Scientist: The target is a Bacillota histidine kinase, possibly just one domain: MDVRMKIEQEIERKKKIIEDCKNMMERIPNHLRPSQETALEIYKRELEALEQELVKLENKNFMNK

The starting antibody Fv is: VH: QVQLVQSGAEVKKPGASVKVSCKASGYTFTSFYINWMRQAPGQGLEWMGWIDPEDGETTYADKFQGRVTFTLDTSISTAYMELSRLRSDDTAVYYCAREGDNGAGFAYWGQGTLVTVSS VL: DVVMTQSPLSLPVTLGQPASISCRSSQSQLELGLPPLLHWYLQKPGQSPQLLIYLISQRASGVPDRFSGSGSGTDFTLKISRVEAEDVGVYYCMQEGPSSYTFGQGTKLEIK

Backbone model:
């Protein structure tokens, strides 16, 4: 599996986890809410980093052509 | 700086009760849950429950339901854990803890209170 | 209720060598509708526990970068890239759940 496909797969996995966490936010017991909000923010930052890495690979491929 | 300072060691007989205090400082007491754990000698950590200092709401682990009571004195930023009908297997170090500022994990722990239950 | 199982329970390590500790949950937190709320603590001899890693992989304040956490689903790992004498103690994983918080049994790390 090439690097681009690995990053794309991880992006889709992160998007799914983020969506599931958002959908559960109203059902979370109050005592867990601070931890879950922090976890969601961490997942969003990780997704942004993966998306930026994918853009870098696309730019590198363009520059090589 | 966030500190949790617990009351001193206690020696009790079976059937008695014990009340451990946890005095908080360095933060707004009502903004964070207080969690209680214990650790029997040579054993692992065990969660007992939490109390919300904002409204006094509590949750107790099933094992302690009916024997443990968490209370507060917000005027002195202090939480209490009372365990009744003590048995010899309640001998343990009891800890209070607060979660970190980001709300995840127990970042601040009291120094522990040894409770010894023996005849 | 969720059960957290650590392995190994005893971990003798040579100074400067890596160490790895596993923590396995009886239920996935995503299947419970929760994010993975898994943390690691170190209890040094004679001390209160201290937070080491929160939310699987985030180092707590003051924790050296030789400590790292990873995992997903039901399988989580704490790694120490190069063990130092100050790392001696008992390591606990803990999972936050909707009705209870559960610690693993602990892993005693010793210098051999």
């Amino acid at each position: 599996m090439d690097v681009r496909m690995k990053i794309e797969q991880e992006i889709e996995r992160k998007k799914k986890i983020i969506e599931d966490c958002k959908n559960m936010m109203e059902r979370i017991p109050n005592h867990l809410r601070p931890s879950q909000e922090t976890a969601l923010e961490i997942y969003k930052r990780e997704l942004e980093a993966l998306e930026q890495e994918l853009v870098k690979l696309e730019n590198k491929n363009f520059m090589n052509k | 700086q966030v500190q949790l300072v617990q009351s001193g060691a206690e020696v009790k007989k079976p059937g008695a009760s014990v009340k451990v205090s946890c005095k908080a400082s360095g933060y707004t007491f009502t903004s964070f849950y207080i969690n209680w754990m214990r650790q029997a000698p040579g054993q692992g950590l065990e969660w007992m429950g939490w109390i919300d200092p904002e409204d006094g709401e509590t949750t107790y682990a099933d094992k302690f339901q009916g024997r443990v009571t968490f209370t507060l004195d917000t005027s002195i930023s202090t939480a209490y854990m009372e365990l009744s009908r003590l048995r010899s297997d309640d001998t343990a170090v009891y800890y209070c803890a607060r979660e970190g500022d980001n709300g995840a994990g127990f970042a601040y722990w009291g120094q522990g209170t040894l409770v010894t239950v023996s005849s | 209720d969720v059960v957290m199982t650590q392995s190994p329970l005893s971990l003798p390590v040579t100074l400067g060598q890596p160490a790895s500790i596993s923590c396995r949950s009886s239920q996935s937190q995503l299947e419970l509708g929760l994010p993975p709320l898994l943390h690691w603590y170190l209890q040094k001899p004679g001390q209160s526990p201290q937070l080491l890693i929160y939310l699987i992989s985030q180092r707590a304040s003051g924790v050296p970068d030789r400590f790292s956490g990873s995992g997903s689903g039901t399988d989580f790992t704490l790694k120490i890239s190069r063990v130092e004498a100050e790392d001696v103690g008992v390591y606990y994983c803990m999972q936050e759940g909707p009705s209870s918080y559960t610690f693993g049994q602990g892993t005693k790390l010793e210098i051999k």

Where do they meet?

Colleague: Every structure and effect here is predicted, with no binding measurements involved. Numbering runs sequentially along each chain, and the site is mostly helical. Heavy Y33, heavy W50 and light Y101 surround target H31, while heavy N102 and G103 make backbone hydrogen bonds to target T38 and S35. Light P35 lies against target C21, Q36, A39 and Y43, and light L55 and Q58 meet target I42.

Scientist: Is binding gained or reduced with light L55->Y?

Colleague: Greatly reduced, the prediction says. The leucine rests on target T38, A39 and I42, whereas the mutant has no reliable placement. Tyrosine may be too bulky against this helix.

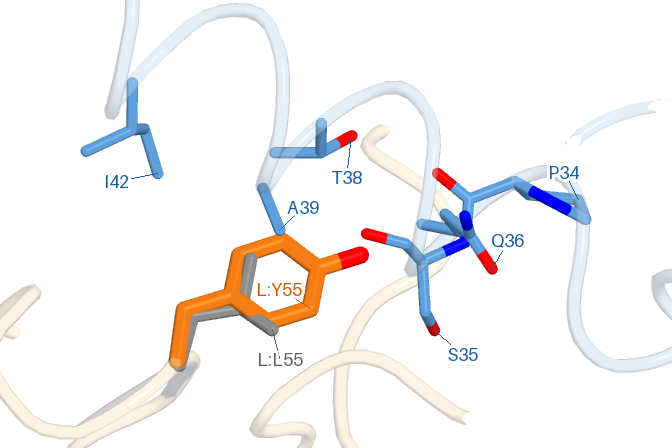
Light L55->Y is overlaid on the parent's pose near target T38, A39 and I42, with the old side chain gray, the new orange and target residues blue. Dashes in these pictures mark polar contacts in a single prediction; the text counts only contacts that most of the models share.

Scientist: Could light I56->S with light E96->D cost the binder some grip?

Colleague: Yes, the predicted grip loosens. Light I56 has no stable contact, but light E96 touches target L32 and hydrogen-bonds to target S35. The shorter aspartate might retain a charge without reaching that partner, though the mutant's pose is uncertain.

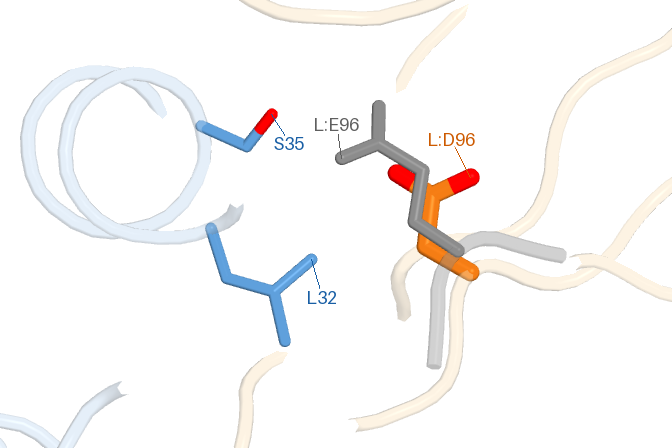
Light E96->D is shown with target L32 and S35.

Scientist: Would light P35->K with light G97->V mature affinity?

Colleague: No, it erodes predicted affinity, and no convincing pose emerges. Lysine brings charge to the proline's largely nonpolar patch, and valine adds bulk where glycine only grazes target H31 and L32. Either could be responsible.

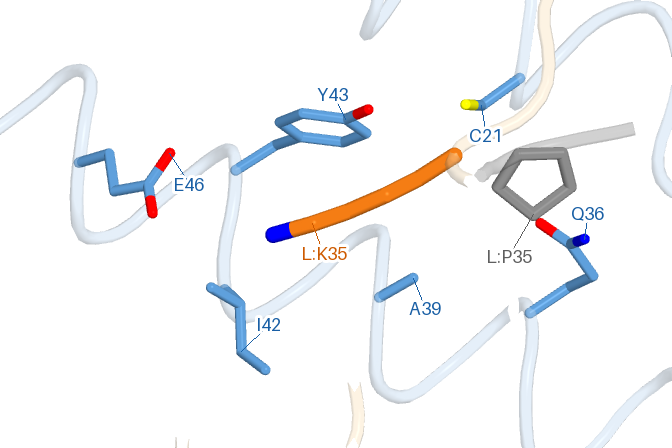
Light P35->K is shown with target C21, Q36, A39 and Y43.

Scientist: What is the expected affinity change for heavy Y33->E with light L55->Y?

Colleague: A decrease, with no dependable pose. The heavy replacement removes a ring from beside target H31, but the light one is unfavorable alone and may suffice to explain this.

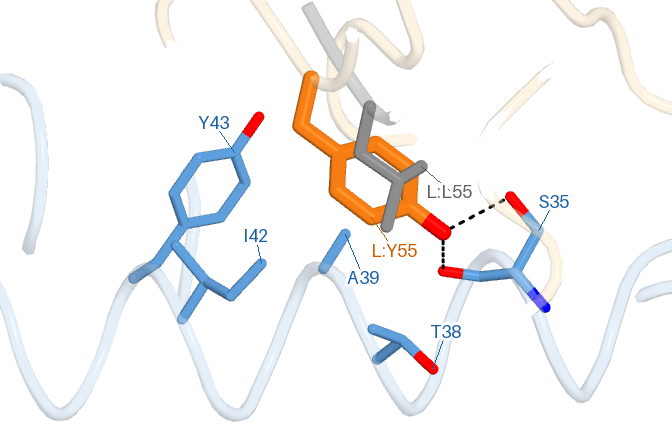
Light L55->Y appears beside target T38, A39 and I42.

Scientist: Should light Q58->W with light G97->V be avoided?

Colleague: Yes, modelled binding drops. Tryptophan may crowd target I42, where glutamine rests, but the new contacts are uncertain. The valine also appears in an earlier unfavorable pair, so the blame is unclear.

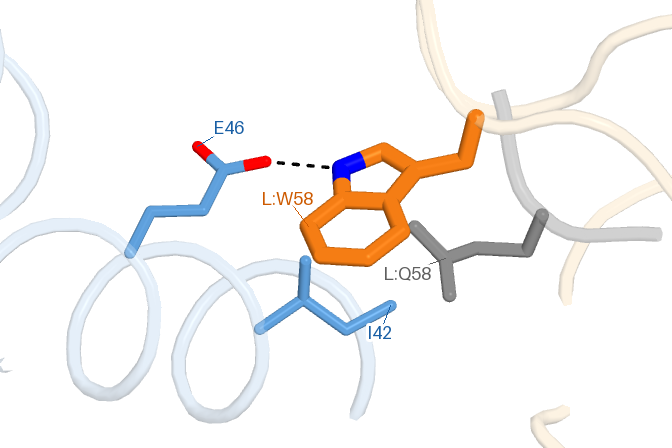
Light Q58->W is shown with target I42 and E46.

Scientist: If the binder carried light L34->T and P35->H, would binding strengthen?

Colleague: No, predicted binding stays about the same, so the starting design remains the parent. Light 34 trades target L32 for I28 and Q36. The histidine loses target C21, keeps A39 and Y43, and hydrogen-bonds to Y43, with a backbone bond to Q36. Light P98 gains a backbone bond to target H31, while light L55 leaves target I42. New polar contacts plausibly offset lost packing.

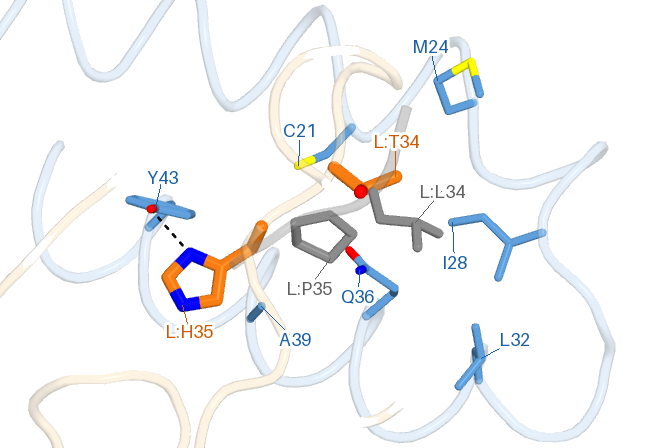
Light L34->T and P35->H appear with target I28, L32, Q36 and Y43.

Scientist: Is binding gained or reduced with heavy A104->V and light L37->P?

Colleague: Reduced, by prediction, and the mutant cannot be placed with confidence. Both original residues sit against target S35. Valine could crowd that spot, or proline could distort the light loop.

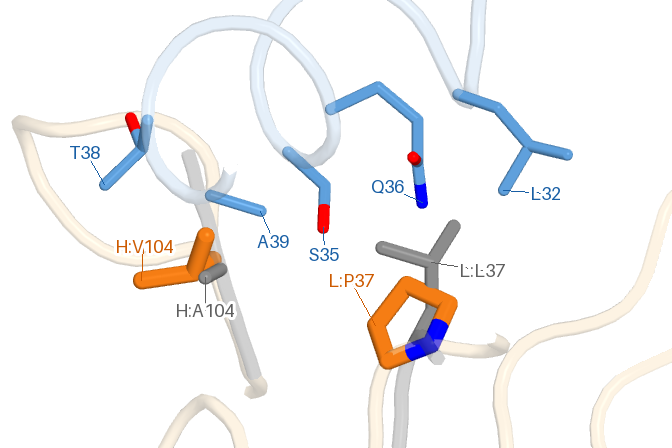
Heavy A104->V and light L37->P appear near target L32, S35 and Q36.

Scientist: Could light G33->L with light S100->A loosen the grip?

Colleague: No, the modelled grip tightens, and this becomes the parent. Glycine only brushes target M24, whereas leucine settles against it, a good hydrophobic match. Light 100 makes no lasting contact either way. Light P98 gains a backbone bond to target H31, and light L34 releases target L32. The leucine offers a plausible explanation, but its effect isn't isolated.

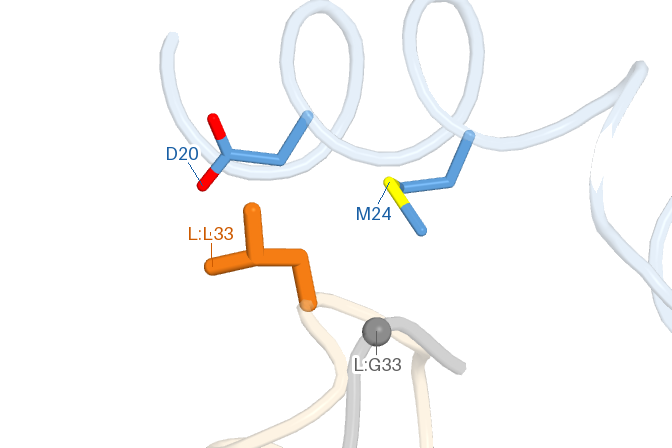
Light G33->L is shown with target D20 and M24.

Scientist: Would light L37->S with light Y101->T count as affinity maturation?

Colleague: No, computed affinity erodes. Serine hydrogen-bonds to target Q36 but gives up leucine's packing against L32 and S35. Threonine loses tyrosine's hold on target H31 and L32. The bonds from heavy G103 and light E96 to target S35 also go. Extra packing around target M24 apparently cannot compensate.

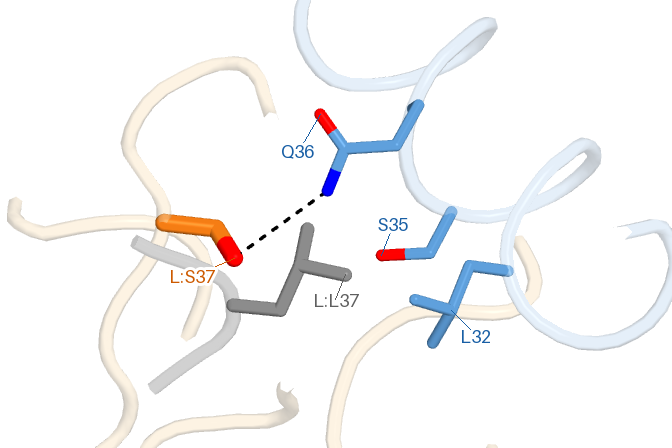
Light L37->S is shown with target L32, S35 and Q36.

Scientist: What affinity change is expected for light E96->P?

Colleague: An increase, and it is carried forward. Glutamate's hydrogen bond to target S35 disappears, proline only skims target L32, and backbone bonds from heavy G103 and light P98 are lost. The contacts don't explain the gain. Perhaps removing a partly buried charge or stiffening the loop helps.

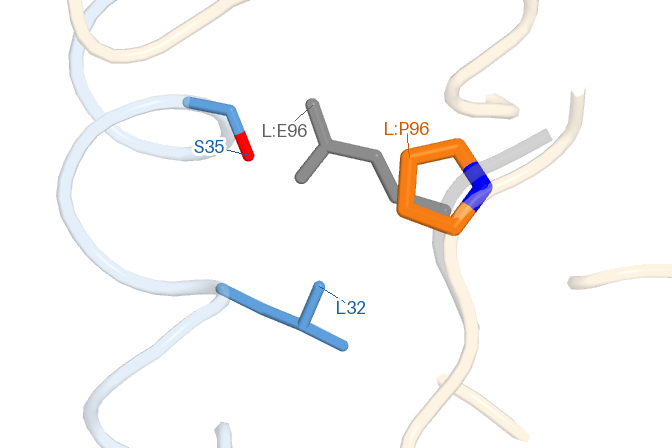
Light E96->P appears beside target L32 and S35.

Scientist: Should light L37->Y with light Y101->K be avoided?

Colleague: Yes, predicted binding drops sharply, leaving no trustworthy pose. In this parent, light L37 meets target Q36 and light Y101 meets target H31. A larger ring might not fit the first spot, and a flexible cation may substitute poorly for the ring at the second.

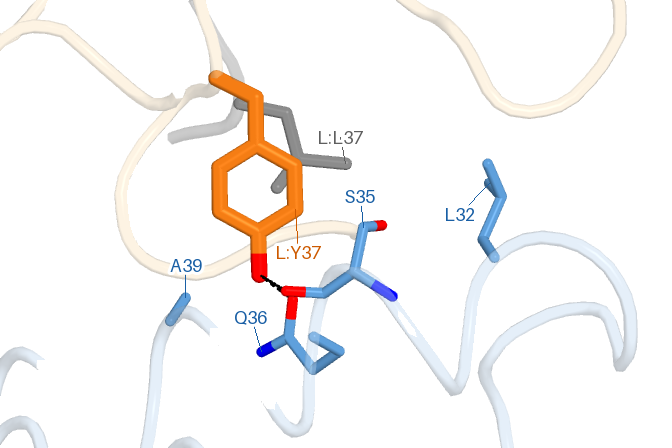
Light L37->Y is shown with target L32, S35, Q36 and A39.

Scientist: With light E31->S and S99->T, would binding get stronger?

Colleague: Yes, much stronger in the prediction, making this the parent. Neither position steadily touches the target before or after. Elsewhere, heavy G103 regains its bond to target S35, light L30 meets target L32, and light L34 meets target C21. Light L33 leaves target M24, and heavy N102 loses packing against target T38. The benefit seems indirect, perhaps through loop shape or charge removal.

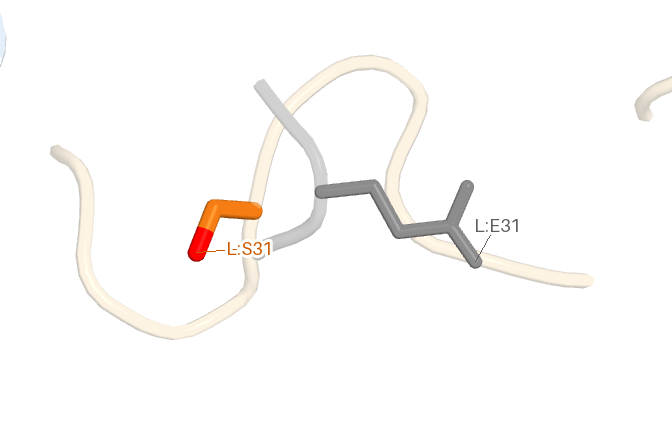
Light E31->S is shown with no target residue close enough to draw.

Scientist: Is binding gained or reduced with heavy E99->Q and light Q58->F?

Colleague: Predicted binding is greatly reduced, with no clear docking arrangement. Heavy E99 lightly touches target H31 and S35, and light Q58 leans on target I42. The lost charge or the added ring could matter, but this pair cannot separate them.

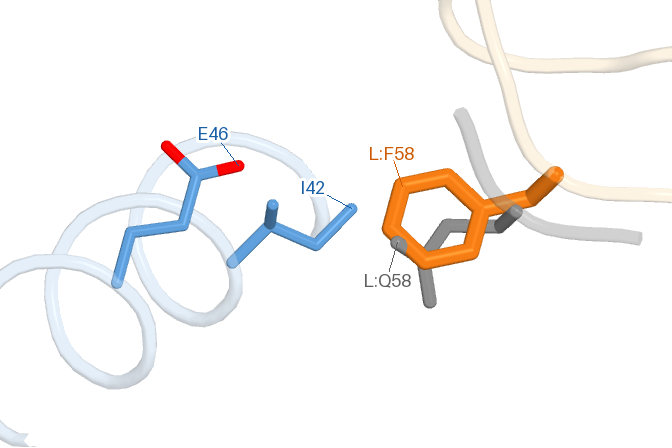
Light Q58->F appears beside target I42 and E46.

Scientist: Could light L34->F cost some grip?

Colleague: Yes, the computed grip loosens. Leucine covers target C21 and M24, while phenylalanine moves to I17 and D20, with a backbone bond to Q36. Light P35 loses target I17 and C21, and light L30 loses target L32. Despite new contacts from light L33, the ring seems to shift the loop into a poorer fit.

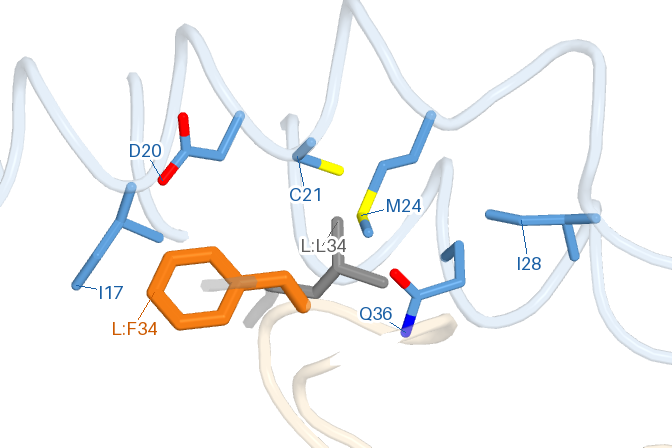
Light L34->F is shown with target I17, D20, C21 and M24.

Scientist: Would light P35->A with light P98->V mature affinity?

Colleague: No, expected affinity falls. Alanine keeps target Y43 and the backbone bond to Q36, but loses proline's contacts with I17, C21 and A39. Valine turns glancing contacts into packing against target P29 and a backbone bond to H31. That apparently doesn't repay the losses, which include heavy G103's bond to target S35.

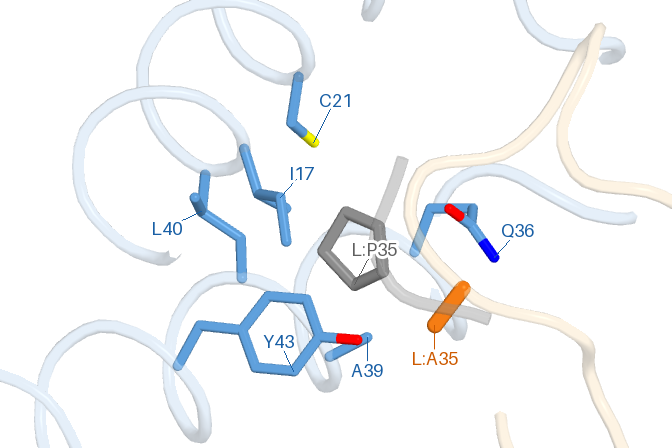
Light P35->A appears with target I17, C21, A39 and Y43.

Scientist: What is the expected affinity change for light L33->W with light P35->L?

Colleague: A decrease. Light 33 moves from target D20 to M24, and light 35 exchanges target I17 for L40. Light L34 slips off target C21, light L30 leaves target L32, and heavy G103 loses its bond to target S35. The larger side chains may displace their neighbors.

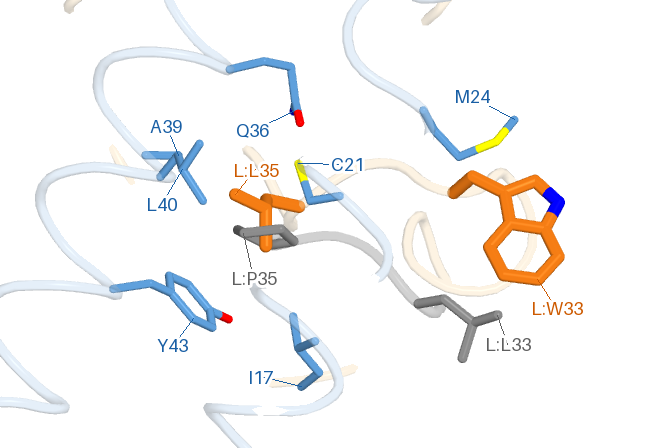
Light L33->W and P35->L appear with target I17, C21, M24 and L40.

Scientist: Should heavy Y33->Q be avoided?

Colleague: Not necessarily; it is predicted to be about neutral, and the parent stays. Glutamine scarcely reaches target H31, where tyrosine packs, and light Y101 loses target L32. This ring therefore looks dispensable.

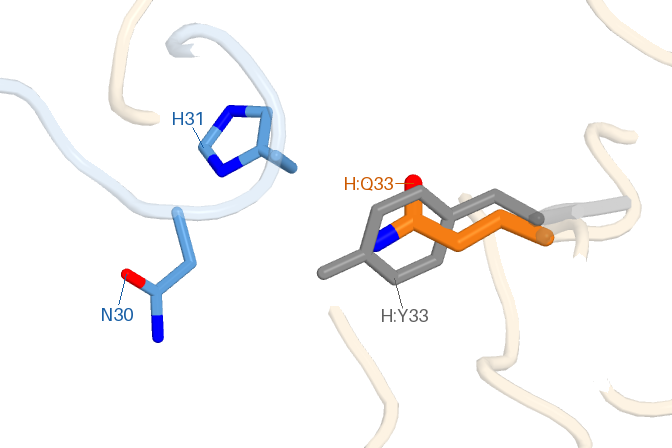
Heavy Y33->Q is shown with target N30 and H31.

Scientist: Which design comes out best?

Colleague: The one carrying light E31->S, G33->L, E96->P, S99->T and S100->A. It has a confidently modelled interface and is predicted to bind far better than the start.

Its sequence is: VH: QVQLVQSGAEVKKPGASVKVSCKASGYTFTSFYINWMRQAPGQGLEWMGWIDPEDGETTYADKFQGRVTFTLDTSISTAYMELSRLRSDDTAVYYCAREGDNGAGFAYWGQGTLVTVSS VL: DVVMTQSPLSLPVTLGQPASISCRSSQSQLSLLLPPLLHWYLQKPGQSPQLLIYLISQRASGVPDRFSGSGSGTDFTLKISRVEAEDVGVYYCMQPGPTAYTFGQGTKLEIK

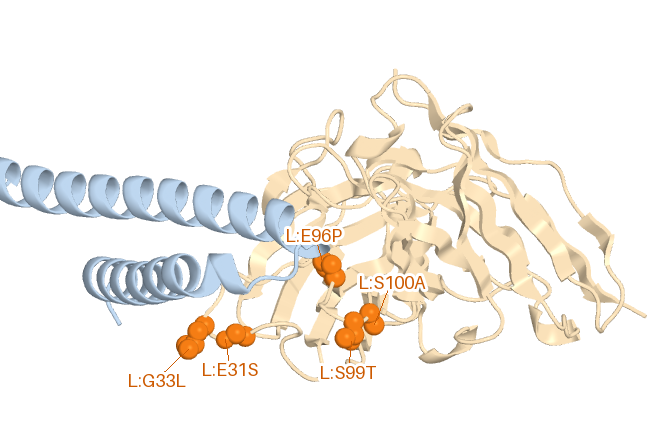
The final complex shows the target in pale blue, the binder in pale orange and side chains changed from the start as orange spheres.

Scientist: So what does this target want from a binder?

Colleague: The predictions favor moderately sized nonpolar side chains against its helices: light L33 by target D20, light L34 on target C21 and M24, light P35 among target I17, C21, A39 and Y43, and light L55 on target T38, A39 and I42. A polar threonine and histidine pair at light 34 and 35 is tolerated in the starting design.

The favored design keeps heavy W50 and light Y101 around target H31, light L37 against target S35 and Q36, and backbone bonds from heavy N102 and G103 to target T38 and S35. Proline is preferred to glutamate at light 96, and light S31 with T99 helps without steady contact.

The predictions argue against tyrosine at light 55 and phenylalanine at light 34. More tentatively, because the evidence comes from pairs, they discourage aromatics at light 58, valine at light 97, and replacing light L37 or Y101.